# Reading a Nanobody Interface on a Heavy-Metal-Associated Domain

The target is a heavy-metal-associated domain-containing protein from Rhizobacter sp.; the sequence shown may be one domain of it. Domains of this family are small folds, commonly found in proteins that handle metal ions.

Target sequence: MITFKVRDMFSSRSAGTIVKSVKALDSGARVRVNMETHSVEIEPSWARPDALREAIGKAGFTPGLAKVSPPKPPFASDVDLSLP

The binder is a nanobody, a single antibody domain that reaches its target mainly through three loops, CDR1, CDR2 and CDR3.

Starting binder sequence: QVQLVESGGGLVQAGDSLRLSCAASGRTDSIAAVAWFRQAPGKEREFVAAIDDILDSTYYADSVRGRFTISKDNAKNTVNLRMNSLKSEDTAIYYCAATMILDWRLIPRDSEYSYWGQGTQVTVSS

Structure prediction before any mutation:
Amino acid sequence: MITFKVRDMFSSRSAGTIVKSVKALDSGARVRVNMETHSVEIEPSWARPDALREAIGKAGFTPGLAKVSPPKPPFASDVDLSLP
Amino acid sequence: QVQLVESGGGLVQAGDSLRLSCAASGRTDSIAAVAWFRQAPGKEREFVAAIDDILDSTYYADSVRGRFTISKDNAKNTVNLRMNSLKSEDTAIYYCAATMILDWRLIPRDSEYSYWGQGTQVTVSS
């Protein structure tokens, strides 16, 4: 999992722009957003950290350095909306 | 800090419609998603519907799909739940909840929601 701090992600609209740019680069990527920490957590399907950072930059935001960490489990939900 | 206040509950007859509103205040620009949950007497709290503020997607529990509509009014910072074709099994306390975290393919569980309203009672009589 690759995490970027995006301190200029001030609103959910900004987060939406970033998510769309990442998905445009790597459509198989799993993206989680934390608006409290201004963090974008990405499990890529193929994209490398440099390409993901560039995609966030091209979206008009200033990503921090990539932090690589073990994958997190997906959010648990009372309703499973992800399958099939 | 976010505060949520529900309104619009009441007593209605089966087949009626009702509109719930959730007014948000505080750091509303940091809300990733708003959801409605409900709890009937003697039952566990269950998910009803959600709307995310990041991708503007809506999600519904199977028991309400096609009858309930969740929507957002950004000018008023409110999230509304339009409930049509109400049934007695829809009787519950309805809670509005907000989260600052969104996984794009899954809705967080109620334990993932950090901010909760006090609830509004909906009672559907036969």
């Amino acid at each position: 999992m690759i995490t970027f701090k995006v301190r200029d992600m001030f609103s959910s609209r900004s987060a939406g722009t970033i998510v769309k740019s990442v998905k445009a680069l790597d459509s198989g990527a799993r993206v989680r957003v934390n608006m409290e920490t201004h963090s974008v957590e990405i499990e890529p399907s193929w994209a490398r950290p440099d390409a993901l950072r560039e995609a966030i930059g091209k979206a008009g935001f200033t990503p921090g350095l990539a932090k690589v960490s073990p994958p997190k489990p997906p959010f648990a939900s009372d309703v499973d909306l992800s399958l099939p | 800090q976010v505060q949520l206040v529900e309104s619009g509950g009441g007593l209605v007859q089966a087949g009626d419609s009702l509109r719930l509103s959730c007014a948000a205040s505080g750091r509303t620009d940091s809300i990733a998603a708003v959801a409605w949950f409900r709890q009937a007497p003697g039952k566990e709290r269950e998910f009803v519907a959600a709307i995310d503020d990041i991708l503007d997607s809506t999600y519904y529990a199977d028991s309400v799909r096609g009858r309930f509509t969740i929507s957002k009014d950004n000018a008023k910072n409110t999230v509304n739940l339009r409930m049509n074709s109400l049934k007695s099994e829809d009787t519950a306390i309805y809670y509005c909840a907000a989260t600052m975290i969104l996984d794009w393919r899954l809705i967080p569980r109620d334990s993932e929601y950090s901010y909760w309203g006090q609830g509004t009672q909906v009672t559907v009589s036969s």

Residues are numbered sequentially along each chain as shown. The site on the target combines a helix face (S12, A15, G16, V19, K20) with a neighbouring strand (R30 to N34) and nearby loops, including M35, E36 and S77 to D80. It therefore offers a greasy patch, positive charge at R30 and R32, and exposed strand backbone.

Every structure and every change in binding described here is computed, not measured.

Each candidate below changes the parent, meaning the best design so far. Before reading each answer, try to guess it.

## 1. I54N

Is the I54N variant a stronger binder than the parent? The binder's I54, in CDR2, rests against the target's S12, A15, V19 and V33.

No, it is predicted to be weaker, so the parent stays. N54 forms hydrogen bonds with S12 and the backbone of R13, and its own backbone bonds to K20, but its packing shrinks to S12. Probably a polar side chain suits this greasy patch poorly.

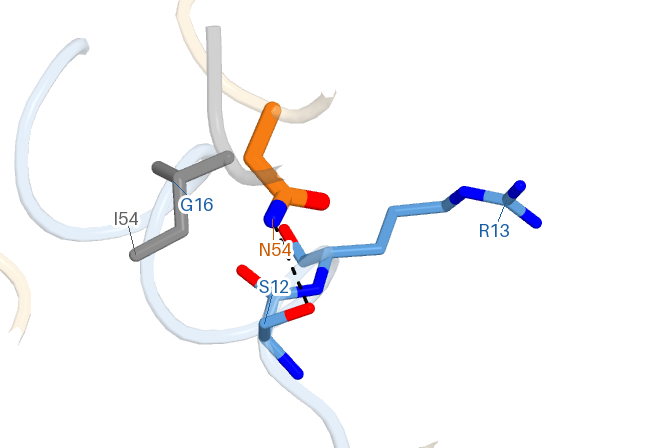
I54N with the old binder laid onto the new pose, near the target's S12, R13 and G16; the old side chain is gray, the new one orange and the target blue. Throughout, dashed lines are the polar contacts of just the one model drawn; the text counts only contacts that most of the models share.

## 2. D29V and I31S

How do D29V and I31S together affect the favourability of binding? Both residues sit in the binder's CDR1. D29 pairs backbone to backbone with the target's S12, and I31 uses its own backbone to bond to S12 as well.

It is predicted to go down, and the parent is kept. V29 has no lasting contact, and S31 only grazes F10, S11, S12 and M35. The pose shifts: the binder's S30 and D53 pick up hydrogen bonds to S12, while I54 loses S12, A15 and V33. That lost greasy contact may be the cost, though the two replacements can't be separated.

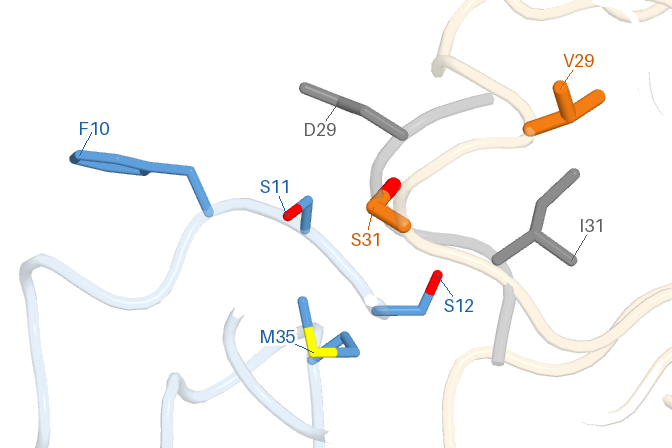
D29V and I31S beside the target's F10, S11, S12 and M35.

## 3. I54A

Should you expect I54A to boost binding? The parent is still the starting design, so I54 again covers S12, A15, V19 and V33 on the target.

No, expect a decline, which leaves the parent in place. A54 reaches only S12. The pose also shifts, and elsewhere the binder's I101 lets go of N34 and R105 lets go of P74. Alanine is probably too small to fill the space isoleucine occupied.

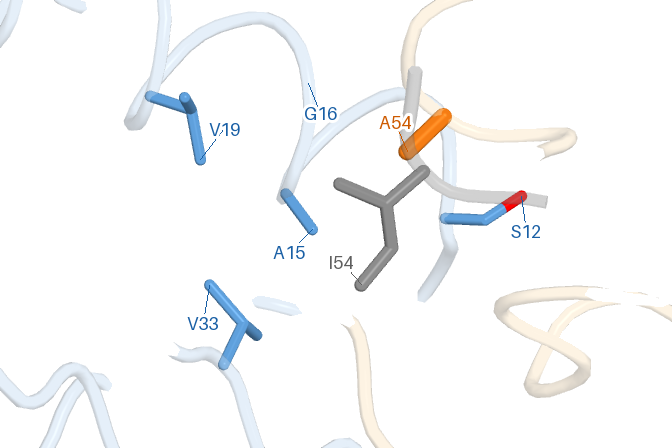
I54A beside the target's S12, A15, G16, V19 and V33.

## 4. R105D and E112P

Is the variant with R105D and E112P a stronger binder than the parent? Both positions are in CDR3. R105 lies against the target's P74 but close to R32, which carries the same charge. E112 rests on F75.

No, the two are predicted to be about equal, and the parent is retained. D105 now forms a salt bridge with R30, as opposite charges should, and P112 still rests on F75. However, the pose shifts and the binder's D103 loses its contact with F75. The contacts don't show why the new salt bridge brings no net gain.

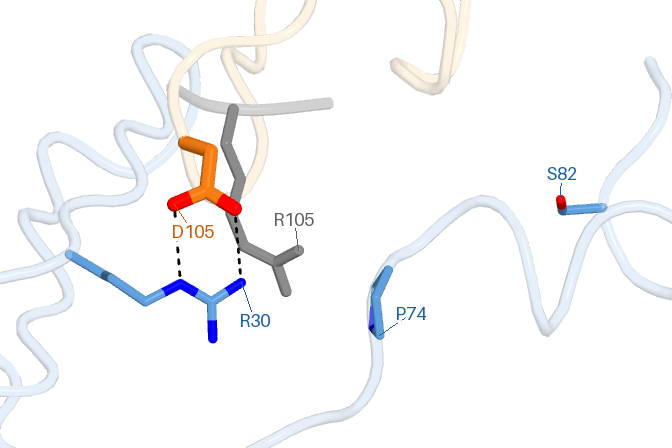
R105D beside the target's R30, P74 and S82.

## 5. I54F

How is the favourability of binding affected by I54F? The replacement is larger and aromatic, and the isoleucine it displaces touches S12, A15, V19 and V33.

The prediction is that it goes down, so the parent remains. F54 keeps S12, A15 and V33 and adds G16, but gives up V19. L55 loses V19 too, and R105 loses P74. New contacts from L106 to S77 and from Y115 to E36 don't appear to compensate. The ring is greasy enough, so its bulk is the likelier problem.

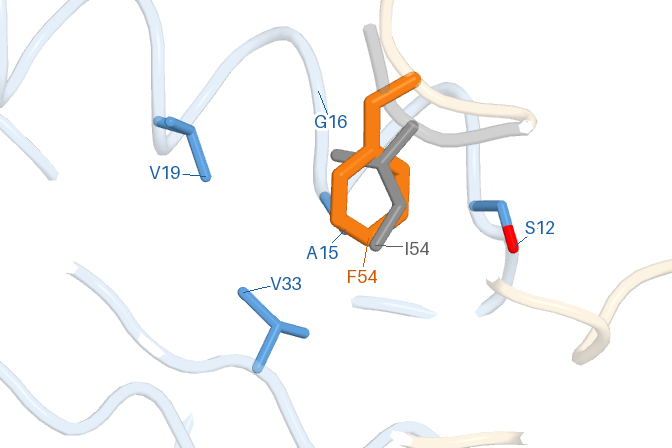
I54F beside the target's S12, A15, G16, V19 and V33.

## 6. L102F

Should you expect L102F to boost binding? L102, in CDR3, pairs backbone to backbone with the target's V33, and its side chain makes no notable contact.

Yes, a boost is predicted, and this candidate becomes the parent. F102 keeps the backbone pairing and also lays its side chain against V33, although I54 no longer reaches that valine. A larger, aromatic side chain probably covers more of the greasy surface.

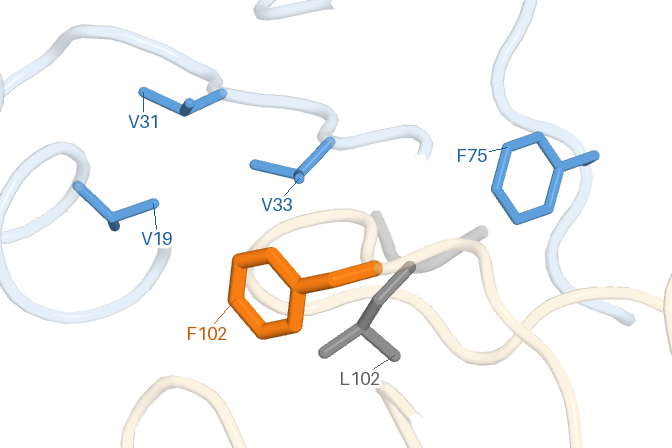
L102F beside the target's V19, V31, V33 and F75.

## 7. L55Y and D103F

Is the variant with L55Y and D103F a stronger binder than the parent? In CDR2, L55 contacts the target's V19 and K20. In CDR3, D103 lies against R32.

No, it is predicted to be far weaker, and the parent carries on. Y55 still meets V19 and K20, and F103 still meets R32, so the contacts alone don't explain the size of the drop. One plausible factor is that phenylalanine brings no negative charge to a place lined with arginines.

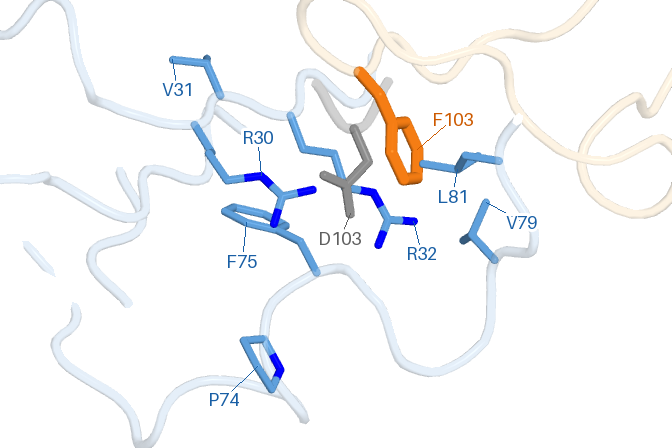
D103F beside the target's R30, V31, R32, P74, F75, V79 and L81.

## 8. I54Y and T58S

How do I54Y and T58S affect the favourability of binding? Both positions are in CDR2. In this parent, I54 touches S12, A15 and V19, while T58 only brushes S82 and P84.

It is predicted to go down sharply, so the parent is unchanged. Y54 contacts S12, A15, G16, V19 and V33, S58 has no lasting contact, and D29 gains a backbone hydrogen bond to S12. The contact list grows while the prediction falls, so contacts don't explain the result. Bulk at position 54 remains a possible cause.

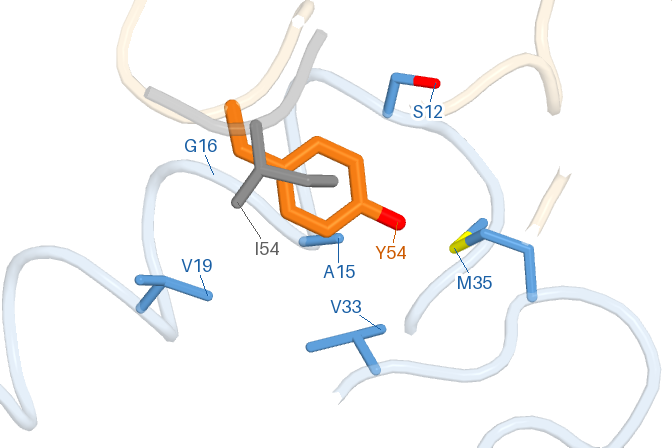
I54Y beside the target's S12, A15, G16, V19, V33 and M35.

## 9. D29W, Y59K and W104T

Should you expect D29W, Y59K and W104T to boost binding? D29 pairs with the backbone of the target's S12. Y59, in CDR2, rests on L81 and L83. W104, in CDR3, covers K23 and V31 and pairs with V31 through its backbone.

Yes, a boost is predicted, and all three replacements carry forward in the new parent. W29 keeps the pairing with S12, while K59 loses lasting contact. T104 keeps the V31 pairing, and its side chain adds a hydrogen bond to V31's backbone. R105 now lies against R30, while F102 loses V33. Threonine's small polar side chain may suit the strand edge, but no single replacement can claim the gain.

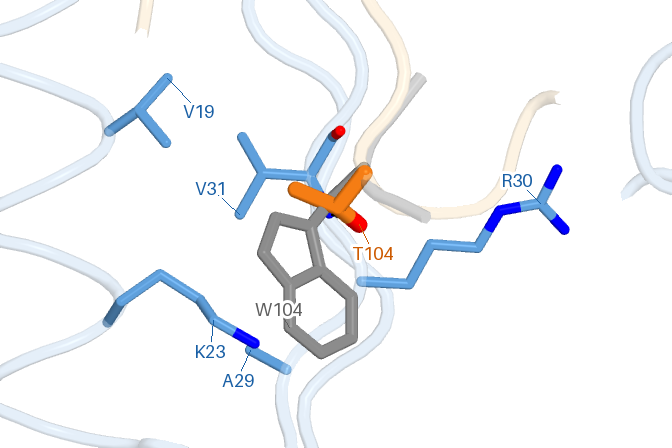
W104T beside the target's V19, K23, A29, R30 and V31.

## 10. S30A and I31L

Is the variant with S30A and I31L a stronger binder than the parent? Both residues are in CDR1. S30 grazes F10, S12 and M35, and I31 bonds to S12 through its own backbone.

No, it is predicted to be about equivalent, so the parent stands. A30 still grazes S12 and M35, and L31 keeps the bond to S12. Since that bond comes from the backbone, exchanging one greasy side chain for another probably matters little.

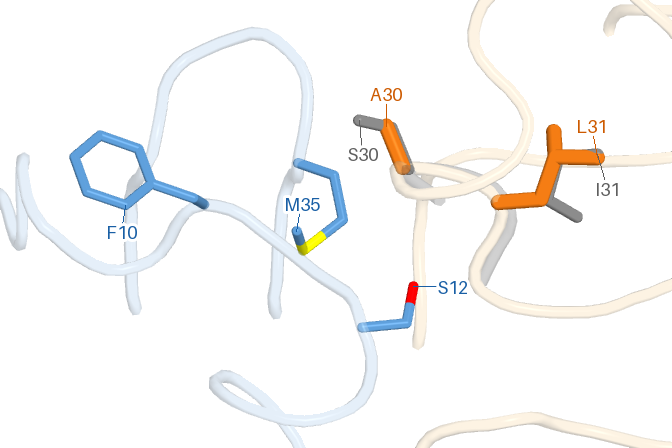
S30A and I31L beside the target's F10, S12 and M35.

## 11. F102L

How is the favourability of binding affected by F102L? In this parent, F102 lies against V19 and pairs backbone to backbone with V33.

It is predicted to go down, and the parent keeps its phenylalanine. L102 retains the backbone pairing but loses V19, while I54 regains V33. With the backbone bond intact, the likely loss is the broader aromatic surface.

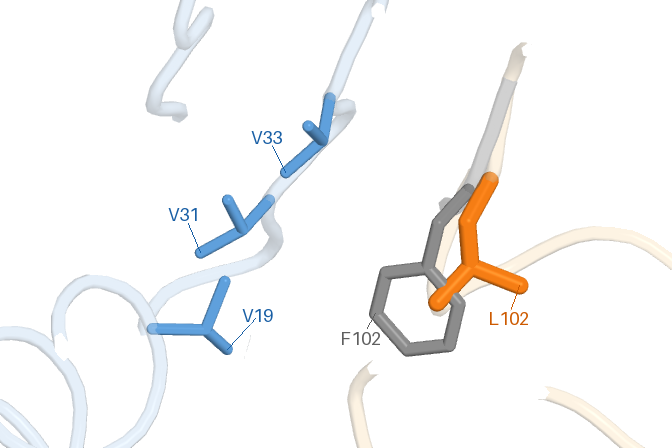
F102L beside the target's V19, V31 and V33.

## 12. D103G

Should you expect D103G to boost binding? Here D103 forms a salt bridge with the target's R30 and rests against R32.

No, expect a steep decline, according to the prediction; the parent is not replaced. G103 merely grazes V31 and R32, and the pose shifts. This was the only replacement, so the drop follows from losing aspartate, most likely because glycine can't offer a negative charge to the arginines.

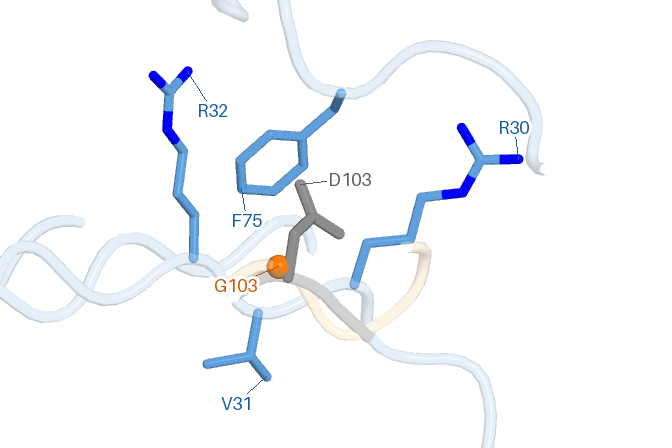
D103G beside the target's R30, V31, R32 and F75.

## 13. M100V and L106G

Is the variant with M100V and L106G a stronger binder than the parent? Both positions are in CDR3. M100 pairs with the backbone of the target's M35 and touches E36, while L106 lies against F75.

Yes, it is predicted to be stronger, and it becomes the parent. V100 keeps both of the old contacts, and G106 only grazes V79. The pose shifts: F47 reaches L83, D103 reaches V79, and I107 pairs with the backbone of D80. In exchange, W29 and I31 lose their bonds to S12. Glycine's small size may let the loop settle differently, but the two replacements aren't separated.

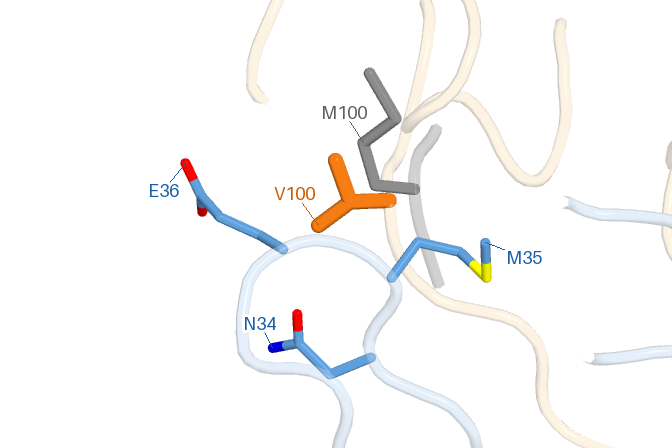
M100V beside the target's N34, M35 and E36.

## 14. S30I and R105H

How do S30I and R105H affect the favourability of binding? S30 only grazes the target's M35. R105 lies against R30, despite their matching charges.

It is predicted to go down sharply, and the parent holds. The binder adopts a different pose. I30 now covers S12, A15, V33 and M35 and pairs with V33's backbone, while H105 has no lasting contact. Perhaps the greasy I30 draws CDR1 onto the patch that other loops had been using.

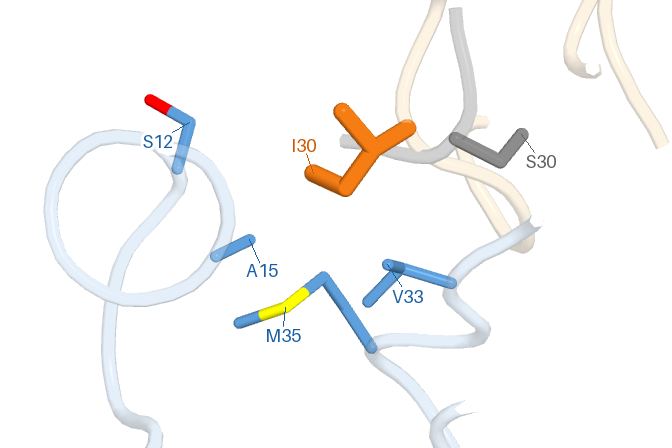
S30I with the old binder laid onto the new pose, beside the target's S12, A15, V33 and M35.

## 15. V100Y, F102L and G106D

Should you expect V100Y, F102L and G106D to boost binding? V100 pairs with M35 and touches E36, F102 covers V19 and pairs with V33, and G106 grazes V79.

No, expect a large decline, by the prediction, with the parent unchanged. Y100 keeps its predecessor's contacts. L102 keeps only the backbone pairing, and D106 grazes R30, R32 and P74. The pose shifts, restoring the bonds from W29 and I31 to S12 and the contact from I54 to V33. It also costs F47's contact with L83, D103's with V79 and I107's pairing with D80. Losing the aromatic ring at 102 may contribute, but the shares can't be divided.

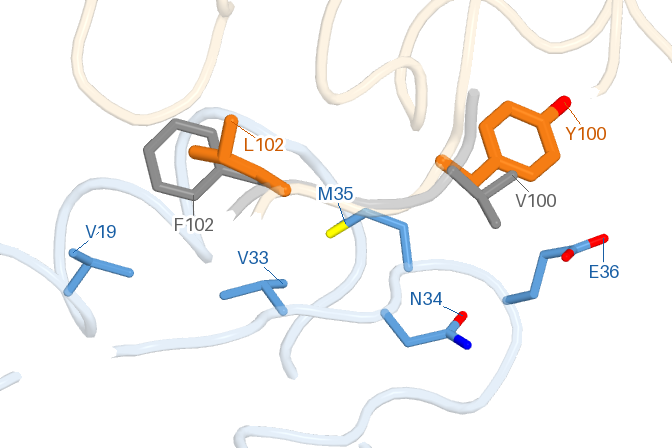
V100Y and F102L beside the target's V19, V33, N34, M35 and E36.

## 16. F102I, P108D and Y115R

Is the variant with F102I, P108D and Y115R a stronger binder than the parent? F102 has the contacts just described. P108 grazes D78, V79 and D80, and Y115 grazes E36.

No, it is predicted to be far weaker, so the parent stays. I102 keeps the V33 pairing but loses V19, D108 has no lasting contact, and R115 forms a salt bridge with E36. After a shift in pose, I54 trades V19 for M35, E112 gains F75, F47 loses L83 and D103 loses V79. One possible factor is D108, which adds negative charge near D78 and D80.

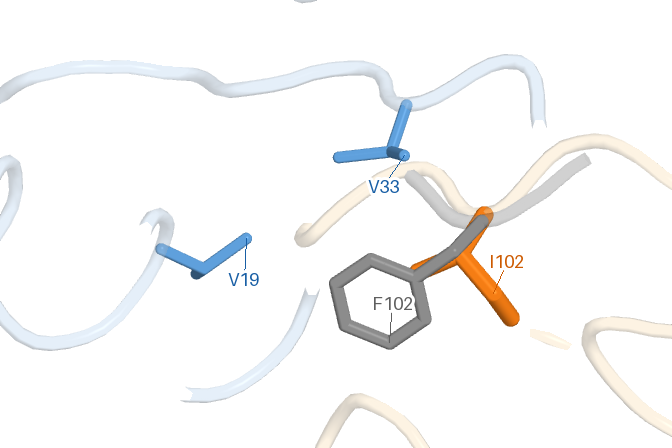
F102I beside the target's V19 and V33.

## 17. L55Y, D103N and T104N

How do L55Y, D103N and T104N affect the favourability of binding? L55 covers V19 and K20. D103 forms salt bridges with R30 and R32 and also touches V79. T104 bonds to V31's backbone through both its backbone and its side chain.

It is predicted to go down sharply, and the parent survives. The pose is different: Y55 bonds to N34, N103 grazes S12 and M35, and N104 rests on E36. Asparagine is uncharged, so losing the salt bridges is a likely contributor, though three replacements arrived together.

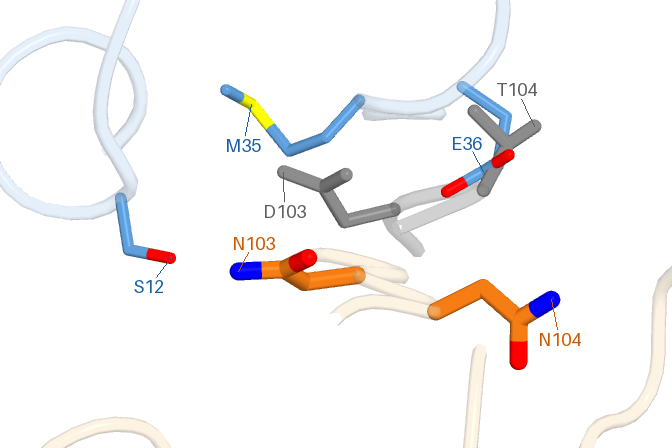
D103N and T104N with the old binder laid onto the new pose, beside the target's S12, M35 and E36.

## The design that remains

The best design overall is candidate 13. It differs from the start by D29W, Y59K, M100V, L102F, W104T and L106G, and it is predicted to bind far more strongly than the starting design.

Final binder sequence: QVQLVESGGGLVQAGDSLRLSCAASGRTWSIAAVAWFRQAPGKEREFVAAIDDILDSTKYADSVRGRFTISKDNAKNTVNLRMNSLKSEDTAIYYCAATVIFDTRGIPRDSEYSYWGQGTQVTVSS

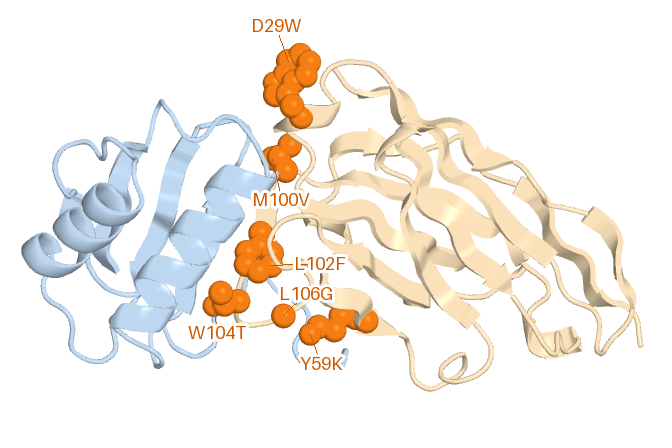
The whole final complex, with the target pale blue, the binder pale orange and the side chains that differ from the start shown as orange spheres.

## What this target wants from a binder

The predictions favor a medium-sized, greasy side chain at binder position 54, facing S12, A15 and V19. Isoleucine outranks asparagine, alanine and phenylalanine in single replacements. Tyrosine also fares badly, though it came with T58S.

Position 102 favors phenylalanine. Leucine ranks lower in both direct comparisons, and isoleucine appears only in a losing combination. Keeping the backbone pairing with V33 isn't enough by itself.

Position 103 favors aspartate, whose negative charge suits R30 and R32. Glycine alone is costly, and combinations containing phenylalanine or asparagine also fall far.

Other lessons are less certain. Threonine at 104, valine at 100 and glycine at 106 all arrived in winning groups, so their separate worth is unknown. Leucine at 55 looks sensible against V19 and K20, since both combinations with tyrosine there lose. In CDR1, alanine at 30 with leucine at 31 is tolerated, while isoleucine at 30 appears only in a losing pair.

In the final model, the backbones of I107 and R109 also pair with D80 and D78, so the shape of CDR3 seems worth protecting. Above all, the predictions advise against polar, undersized or bulky side chains at 54, and against giving up the negative charge at 103.